Mutating a nanobody against a Eubacteriales C_GCAxxG_C_C family protein

The surface this nanobody covers on its target, a C_GCAxxG_C_C family protein from Eubacteriales, is mostly helical. It mixes exposed glutamates with aromatic, aliphatic and basic side chains, and takes in the target's N-terminus. All structures and effects described here come from computation, and none from experiment.

Target sequence: MSNITEYFYKGGLNCAESTMRCLIENEVVDIPLESVRMMSGFGGGMQRGAVCGAVISAVAAIGSKTGRVEPGESRQPSAAAVREFLNRFEDEFGTLYCHELQKTYVKEHALKSEGMYRACTVFVEKAVELTEEILQKNG

Starting nanobody: DVQLVESGGGLVQPGGSLRLSCAASESKFYFFWRAWYRQGPGEQRELVAVIDSSGYPNYADSVKGRFTISRDNAKNMVYLLMSNLRPEDTAVYYCNRGGLKPWGQGTQVTVSS

This is the structural model for those sequences.
Amino acid sequence: MSNITEYFYKGGLNCAESTMRCLIENEVVDIPLESVRMMSGFGGGMQRGAVCGAVISAVAAIGSKTGRVEPGESRQPSAAAVREFLNRFEDEFGTLYCHELQKTYVKEHALKSEGMYRACTVFVEKAVELTEEILQKNG
Amino acid sequence: DVQLVESGGGLVQPGGSLRLSCAASESKFYFFWRAWYRQGPGEQRELVAVIDSSGYPNYADSVKGRFTISRDNAKNMVYLLMSNLRPEDTAVYYCNRGGLKPWGQGTQVTVSS
């Protein structure tokens, strides 16, 4: 088990990088660790407060198991898994957007003395948990 | 889902001490940060202490210097040692993963003379 979510708060990896790294290290997905590099641009909601980097990273990880390479392949496996992930993430937090998460959820769950970013690790934790559950349902 | 079970609450006099415990059902999730919250009568639930996966703690101003959060990752446990308790610390105390559902039943701490 890895403590990689610690890197998010203390100047290390961002939320997208942390989510993917955790999924790889927990063996939820079987892709090279170098794939974490592809997530680097998604931190801070792509630096604009857009979709949460943990969400984007989880969706990418789902794609690694359910996505397509060729035009003729079915969209349904990826679409269904992603839709379930997004619905459940929204059920927990009320939004997918980094700026909204910062304004509401993080303020409620951060200590005043720490600033808001420690609480953001919960989005990584939930994204990892949901992705694991969705990809392992075939039991 | 990870289930968190709180214990160790009770009735104590002002100035007394209690140690709360939190057991988690699955070990793979103890590498993320954990928190203690409390909810007094008619109040909203409030965050009182957090601890990251490496054991580094932080506290709400109202409990700083009196409460100590700690964790034992091998046993999948989180603790809250409460010292110099005051009547305003009376609340149901919850262990949680930073606000994630589900919440446990909590453990009642009552501080009265």
């Amino acid at each position: 088990m890895s403590n990689i979510t610690e890197y998010f708060y203390k100047g290390g990896l961002n939320c997208a990088e942390s989510t993917m790294r955790c999924l790889i290290e927990n063996e939820v997905v079987d892709i090279p660790l170098e794939s974490v590099r592809m997530m680097s641009g998604f931190g801070g909601g792509m630096q604009r407060g857009a979709v949460c980097g943990a969400v984007i990273s989880a969706v990418a990880a789902i794609g690694s198991k359910t996505g397509r390479v060729e035009p003729g392949e079915s969209r349904q496996p990826s679409a269904a898994a992603v839709r379930e992930f997004l619905n459940r993430f929204e059920d927990e937090f009320g939004t997918l957007y980094c700026h909204e998460l910062q304004k509401t959820y993080v303020k409620e769950h951060a200590l005043k003395s720490e600033g808001m970013y420690r609480a953001c690790t919960v989005f990584v934790e939930k994204a990892v948990e949901l992705t694991e559950e969705i990809l392992q349902k075939n039991g | 889902d990870v289930q968190l079970v709180e214990s160790g609450g009770g009735l104590v006099q002002p100035g007394g001490s209690l140690r709360l415990s939190c057991a988690a059902s699955e070990s793979k999730f103890y590498f993320f940060w954990r928190a203690w919250y409390r909810q007094g009568p008619g109040e909203q639930r409030e965050l009182v202490a957090v601890i990251d996966s490496s054991g580094y703690p932080n506290y709400a101003d109202s409990v700083k210097g009196r409460f100590t959060i700690s964790r034992d990752n091998a046993k999948n446990m989180v603790y809250l040692l409460m010292s110099n308790l005051r009547p305003e610390d009376t609340a149901v105390y919850y262990c949680n993963r930073g606000g994630l559902k589900p919440w446990g039943q909590g453990t009642q701490v009552t501080v009265s003379s």

Numbering is sequential along each chain, with no antibody scheme. Initially, the binder's CDR1 lies against target M1, E125, E129 and E132, while framework Y37 and L47 cover target H109. CDR2 meets target L111, and CDR3 reaches target E92, F93, Y105 and V122. Each mutant is built on and compared with the best design so far, which I call the template.

S54Y scores far below the starting design. Binder S54, in CDR2, only grazes target E6, and the mutant cannot be placed reliably on the target. The ring may be too bulky there, but that is an inference.

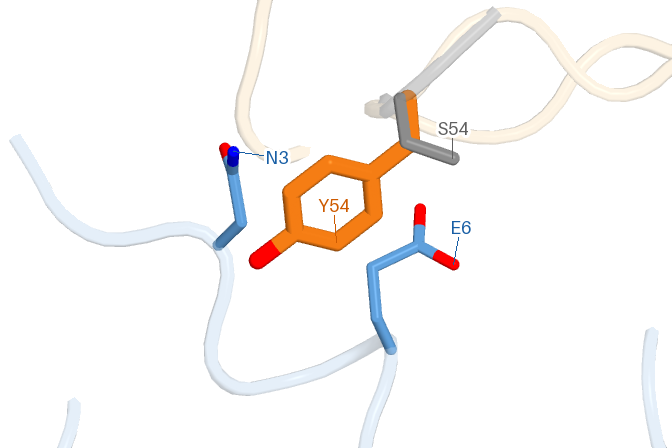
S54Y overlaid on the template's pose near target N3 and E6, with the old side chain gray, the new one orange and target residues blue. Here and below, any dashes link polar atoms that lie close in one sampled model; the text follows the consensus of the predictions, so the two can differ.

For S53H/G98S/G99A, the predicted effect is strongly negative. Binder S53 brushes target N3, and both CDR3 glycines hydrogen-bond through their backbones to target Y105. Added side chains might disturb that close approach, but the mutant yields no dependable complex to inspect.

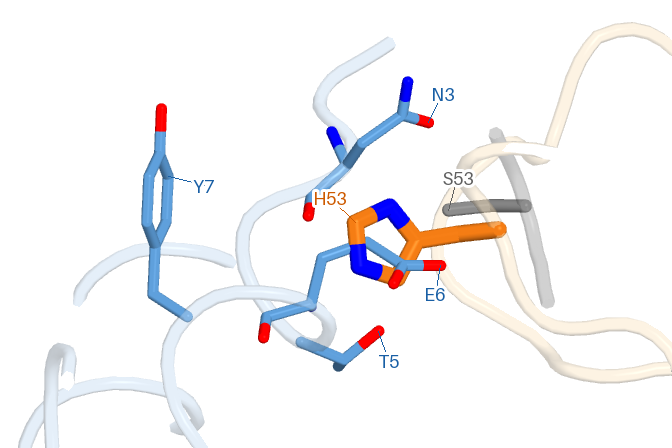
S53H overlaid on the template's pose, with target N3, T5, E6 and Y7.

F29Y/F31Y/F32W/G99P comes out far behind in the prediction. The three CDR1 phenylalanines rest on target E129, M1 and E125, respectively. All grow larger, while proline restricts the CDR3 backbone beside target Y105. No convincing binding mode remains, and the blame cannot be divided.

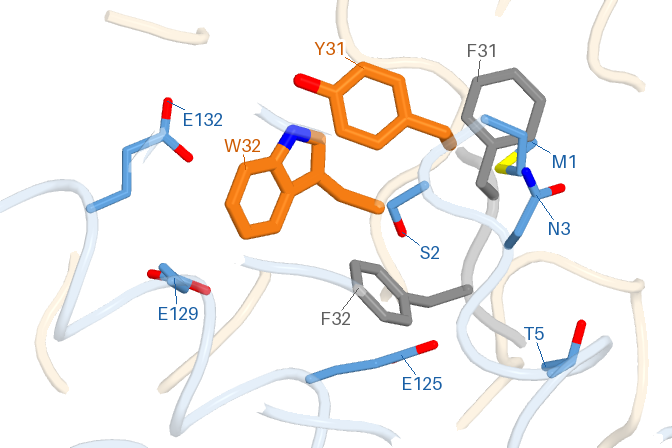
F31Y and F32W among target M1, S2, E125 and E129.

S53G/Y56I/N58S/G98R scores far above the starting design and becomes the template. Binder R98 keeps the backbone bond to target Y105, lies along target H109, A119 and V122, hydrogen-bonds to the H109 backbone and forms a salt bridge with target E114. Arginine suits such a site, with a long stem for packing and a charged tip for the acid.

In CDR2, S58 hydrogen-bonds to target R118, replacing the asparagine's contacts with target L111, S113 and E114, and the binder's Y59 backbone picks up S113. G53 and I56 touch the target only lightly, as their predecessors do. R98 looks like the main contributor, though this mutant does not isolate it.

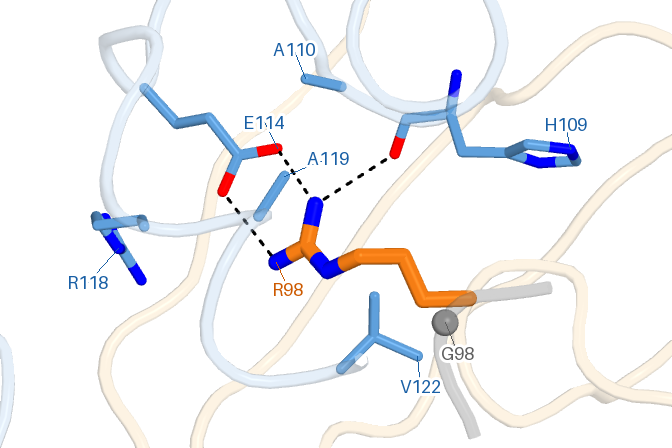
G98R with target H109, E114, A119 and V122.

W33T has a positive predicted effect and is carried forward. The CDR1 tryptophan leans on target Y9 and R118 and hydrogen-bonds to target T121. Threonine instead bonds to target E125 through both side chain and backbone. Nearby, binder Y30 gains contact with target M1, F31 with target I4, and K28 pairs with target E132. The smaller residue probably lets the loop settle better.

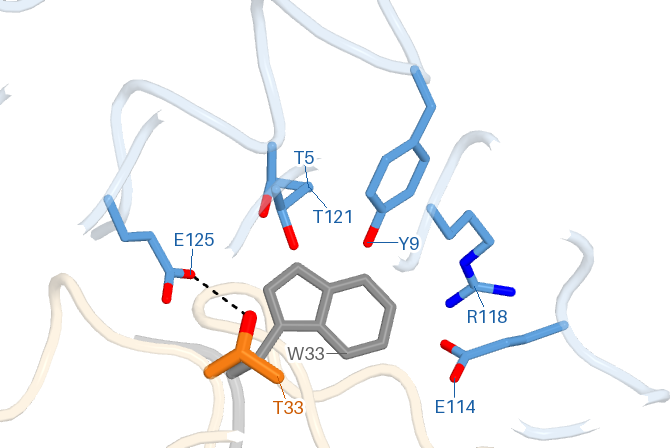
W33T with target Y9, R118, T121 and E125.

F32Y/V50A/G53R/Y59D scores below this template. Binder Y32 adds a hydrogen bond to target E129, R53 adds one to the backbone of target S2, and D59 retains the backbone bond to target S113. However, A50 largely gives up valine's packing against target L111, a loss that may outweigh the new polar contacts.

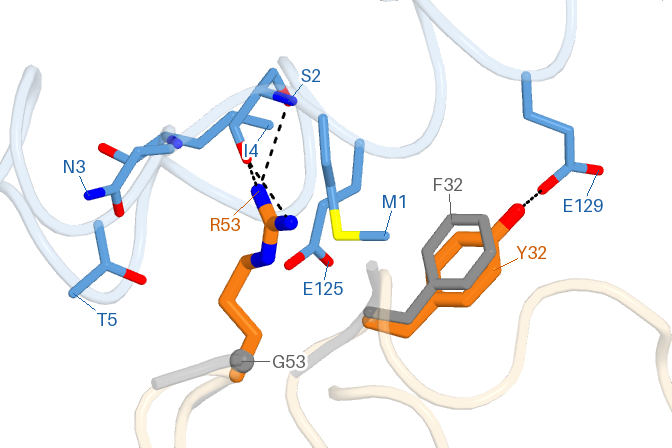
G53R and F32Y with target S2, N3, E125 and E129.

With F31L/T33A/G53D/K101R, the design falls behind in the prediction. Binder D53 gains hydrogen bonds to target T5, and R101 forms salt bridges with target D91 and E92. Against that, L31 loses the ring's packing on target I4, E125 and V128, and A33 has no hydroxyl to offer E125. The CDR1 losses are the likelier cause.

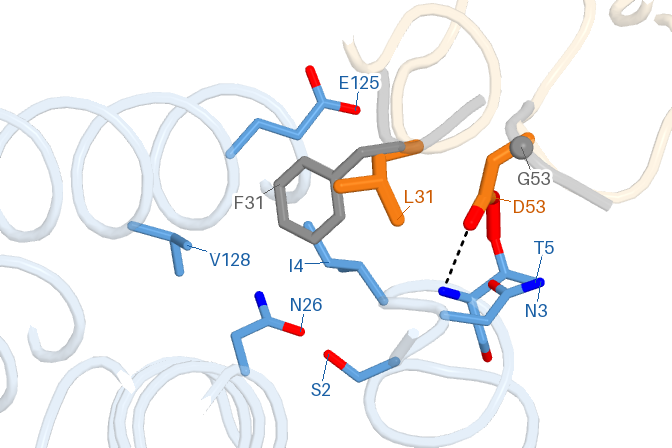
F31L and G53D with target I4, T5, E125 and V128.

The predicted effect of F31S/V50I/G53L/R98K is negative. Binder I50 extends to target E114 and L53 reaches target I4, but S31 hardly meets the surface that phenylalanine covers. K98 keeps the salt bridge to target E114 while losing target H109 and A119, which suggests that charge is only part of what arginine supplies.

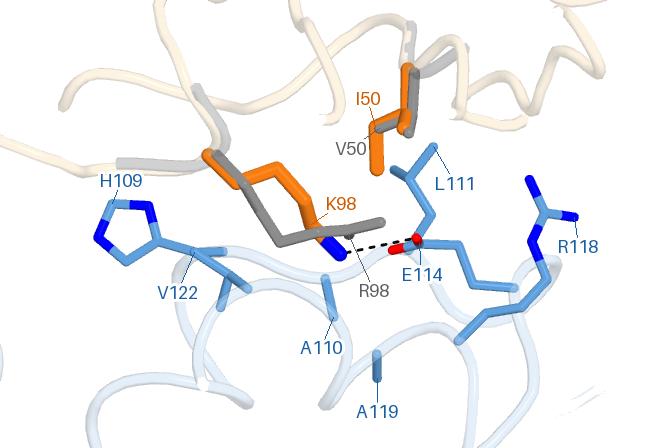
R98K and V50I with target H109, L111, E114 and A119.

L100I scores level with the template, so leucine stays. Both isomers sit against target E92, F93 and V122 and make a backbone bond to target Y105. This patch seems indifferent to where the side chain branches.

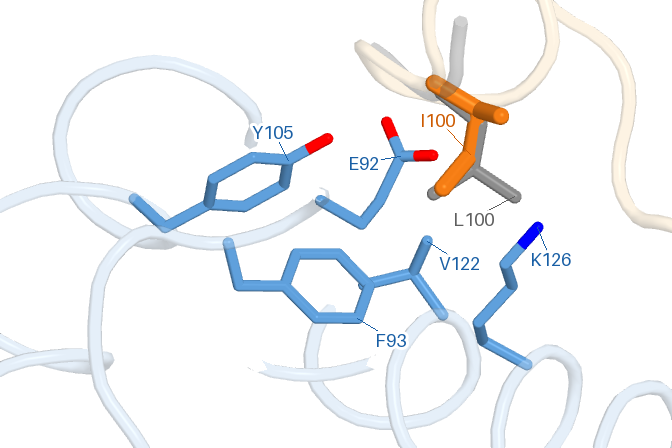
L100I with target E92, F93, Y105 and V122.

T33K/G53L/G99W/L100H lands far behind in the prediction, with no trustworthy placement. It removes the hydroxyl that bonds to target E125, adds bulk near target T5 and Y105, and puts a polar ring where leucine meets target F93 and V122. Any of these could contribute.

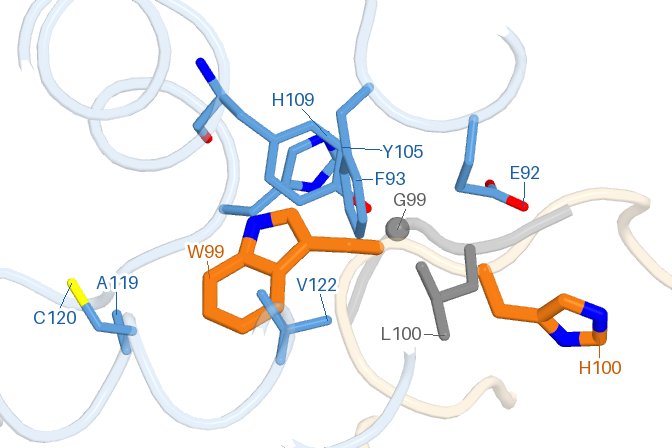
G99W and L100H overlaid on the template's pose, with target F93, Y105, H109 and V122.

F31Q/T33N/V50G/K101Y scores far below the template. Gone are the ring on target I4 and V128, the threonine on target E125, the valine on target L111 and the lysine beside target D91 and E92. The modelled complex is too uncertain to show what their replacements do.

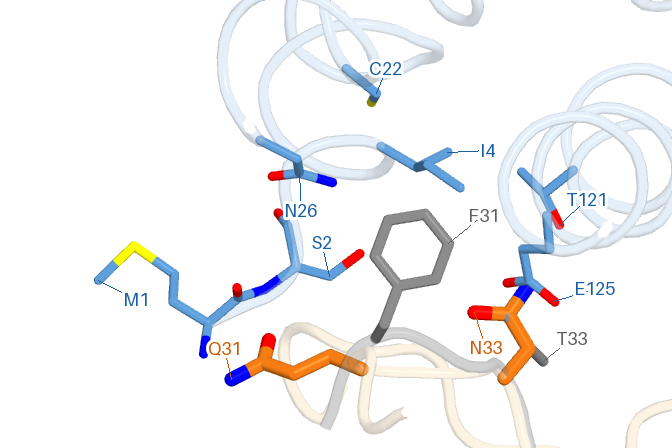
F31Q and T33N overlaid on the template's pose, with target I4, C22, T121 and E125.

G99F alone has a strongly negative predicted effect. The ring does find contacts, with target F93, Y105, H109 and V122. Yet binder positions 98 and 99 both lose their backbone bonds to Y105, R98 leaves target A119, and L100 leaves target F93. The phenylalanine apparently makes room by displacing its own loop.

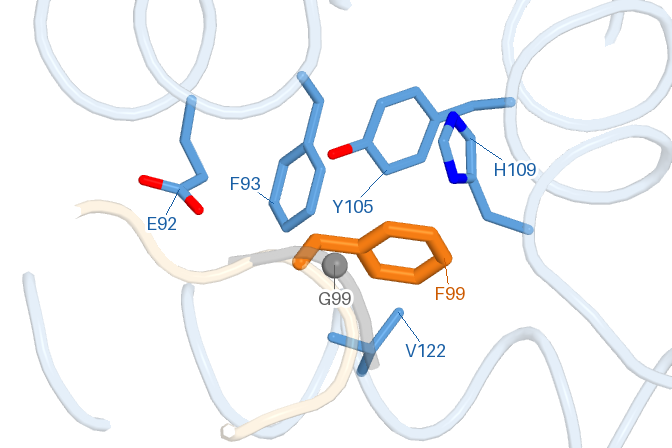
G99F with target F93, Y105, H109 and V122.

G99D also comes out far behind in the prediction. Aspartate trades the backbone bond to target Y105 for a hydrogen bond and packing with target H109, and binder Y37 and L47 lose their hold on that histidine. Since two very different side chains both do badly, lack of space is the simplest explanation.

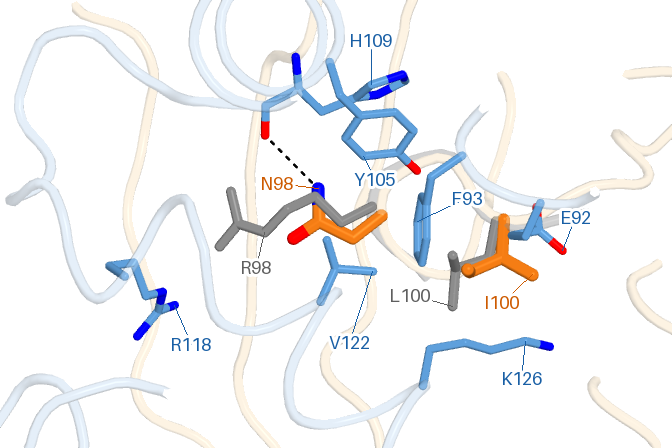
G99D with target Y105 and H109.

R34M/R98N/L100I scores below the template. Binder position 34 makes no lasting target contact with either residue. I100 keeps its packing, though here without the backbone bond to target Y105. N98 still bonds to target Y105 and H109, but loses the salt bridge to target E114 and the packing on target H109 and A119. With L100I neutral alone, R98N is the natural suspect, although an indirect effect of R34M is possible.

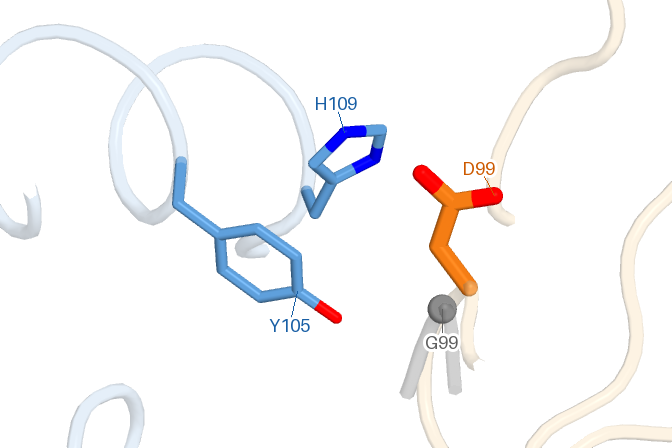
R98N and L100I with target F93, Y105, H109 and V122.

For F31Y/F32H/K101N, the predicted effect is negative. Binder Y31 only skims target S2 and E125, losing target I4 and V128, so even an added hydroxyl may fit poorly there. H32 gives up most of the packing against target E125 and E129. N101 bonds to target E92 but no longer to target D91.

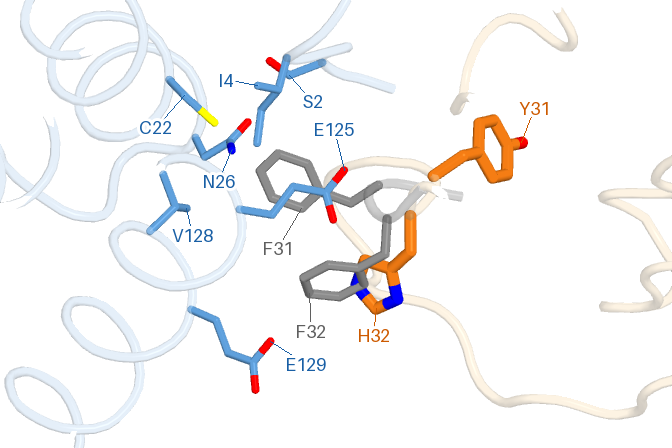
F31Y and F32H with target I4, E125, V128 and E129.

Y30S/S54G/L100I comes out ahead in the prediction and becomes the template. Binder S30 mostly releases target M1, while F31 gains packing on target M1 and S2. G54 replaces serine's packing against target T5 with a backbone hydrogen bond, and I100 keeps leucine's contacts. Because L100I alone is neutral, the gain probably comes from one or both smaller residues letting the loops fit the target's N-terminus.

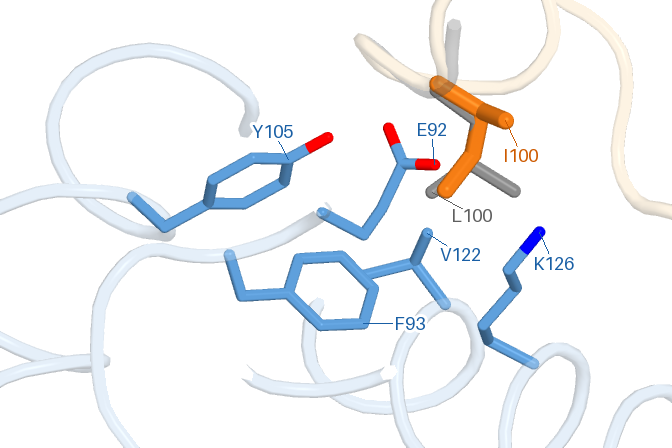
L100I among target E92, F93, V122 and K126.

F32Y/R98L/I100M scores far below that template. Binder Y32 adds a hydrogen bond to target E129, and M100 reaches target K126. L98 keeps target Y105 and V122 but cannot pair with target E114, and it loses target H109 and A119. The bond from binder G54 to target T5 also disappears. Losing arginine is again a plausible cause, though not an isolated one.

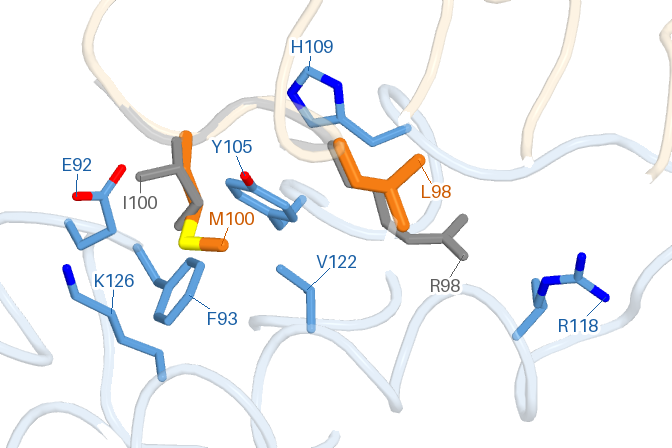
R98L and I100M with target Y105, H109, V122 and K126.

The best design overall is the starting nanobody with Y30S/W33T/S53G/S54G/Y56I/N58S/G98R/L100I. It scores far above the start, and its interface is predicted with confidence.

Final sequence: DVQLVESGGGLVQPGGSLRLSCAASESKFSFFTRAWYRQGPGEQRELVAVIDGGGIPSYADSVKGRFTISRDNAKNMVYLLMSNLRPEDTAVYYCNRRGIKPWGQGTQVTVSS

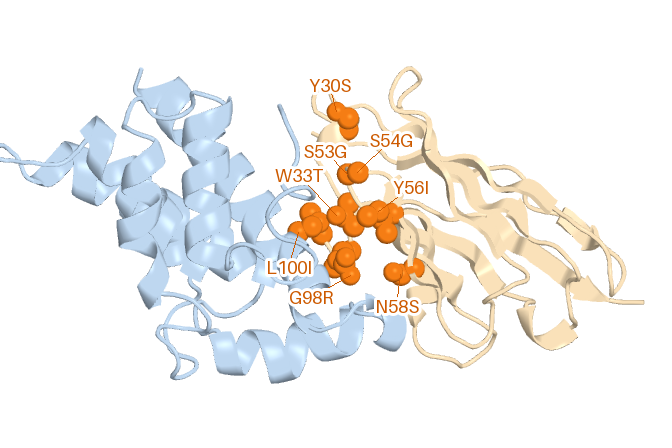
The whole final complex, with the target pale blue, the binder pale orange and side chains that differ from the start as orange spheres.

In the binder's CDR3, the predictions favor arginine at 98, spanning target H109, A119 and V122 to reach E114. They favor glycine at 99 against target Y105, and leucine or isoleucine at 100 on target F93 and V122. In CDR1, they favor phenylalanine at 31 between the target's N-terminus and V128, another at 32 across target E125 and E129, and threonine at 33 bonding to E125. Binder Y37, L47 and V50 cover target H109 to L111, while glycines at 53 and 54 bring the CDR2 backbone up to target N3 and T5. Single mutants support the preferences at 33, 99 and 100, and the rest are inferred from combinations and modelled contacts.

The predictions argue most clearly against a side chain at binder position 99. They also disfavor mutants that replace F31 or R98, shrink V50 or put a large ring at 54. In these models, extra hydrogen bonds and salt bridges elsewhere do not make up for losing that close fit.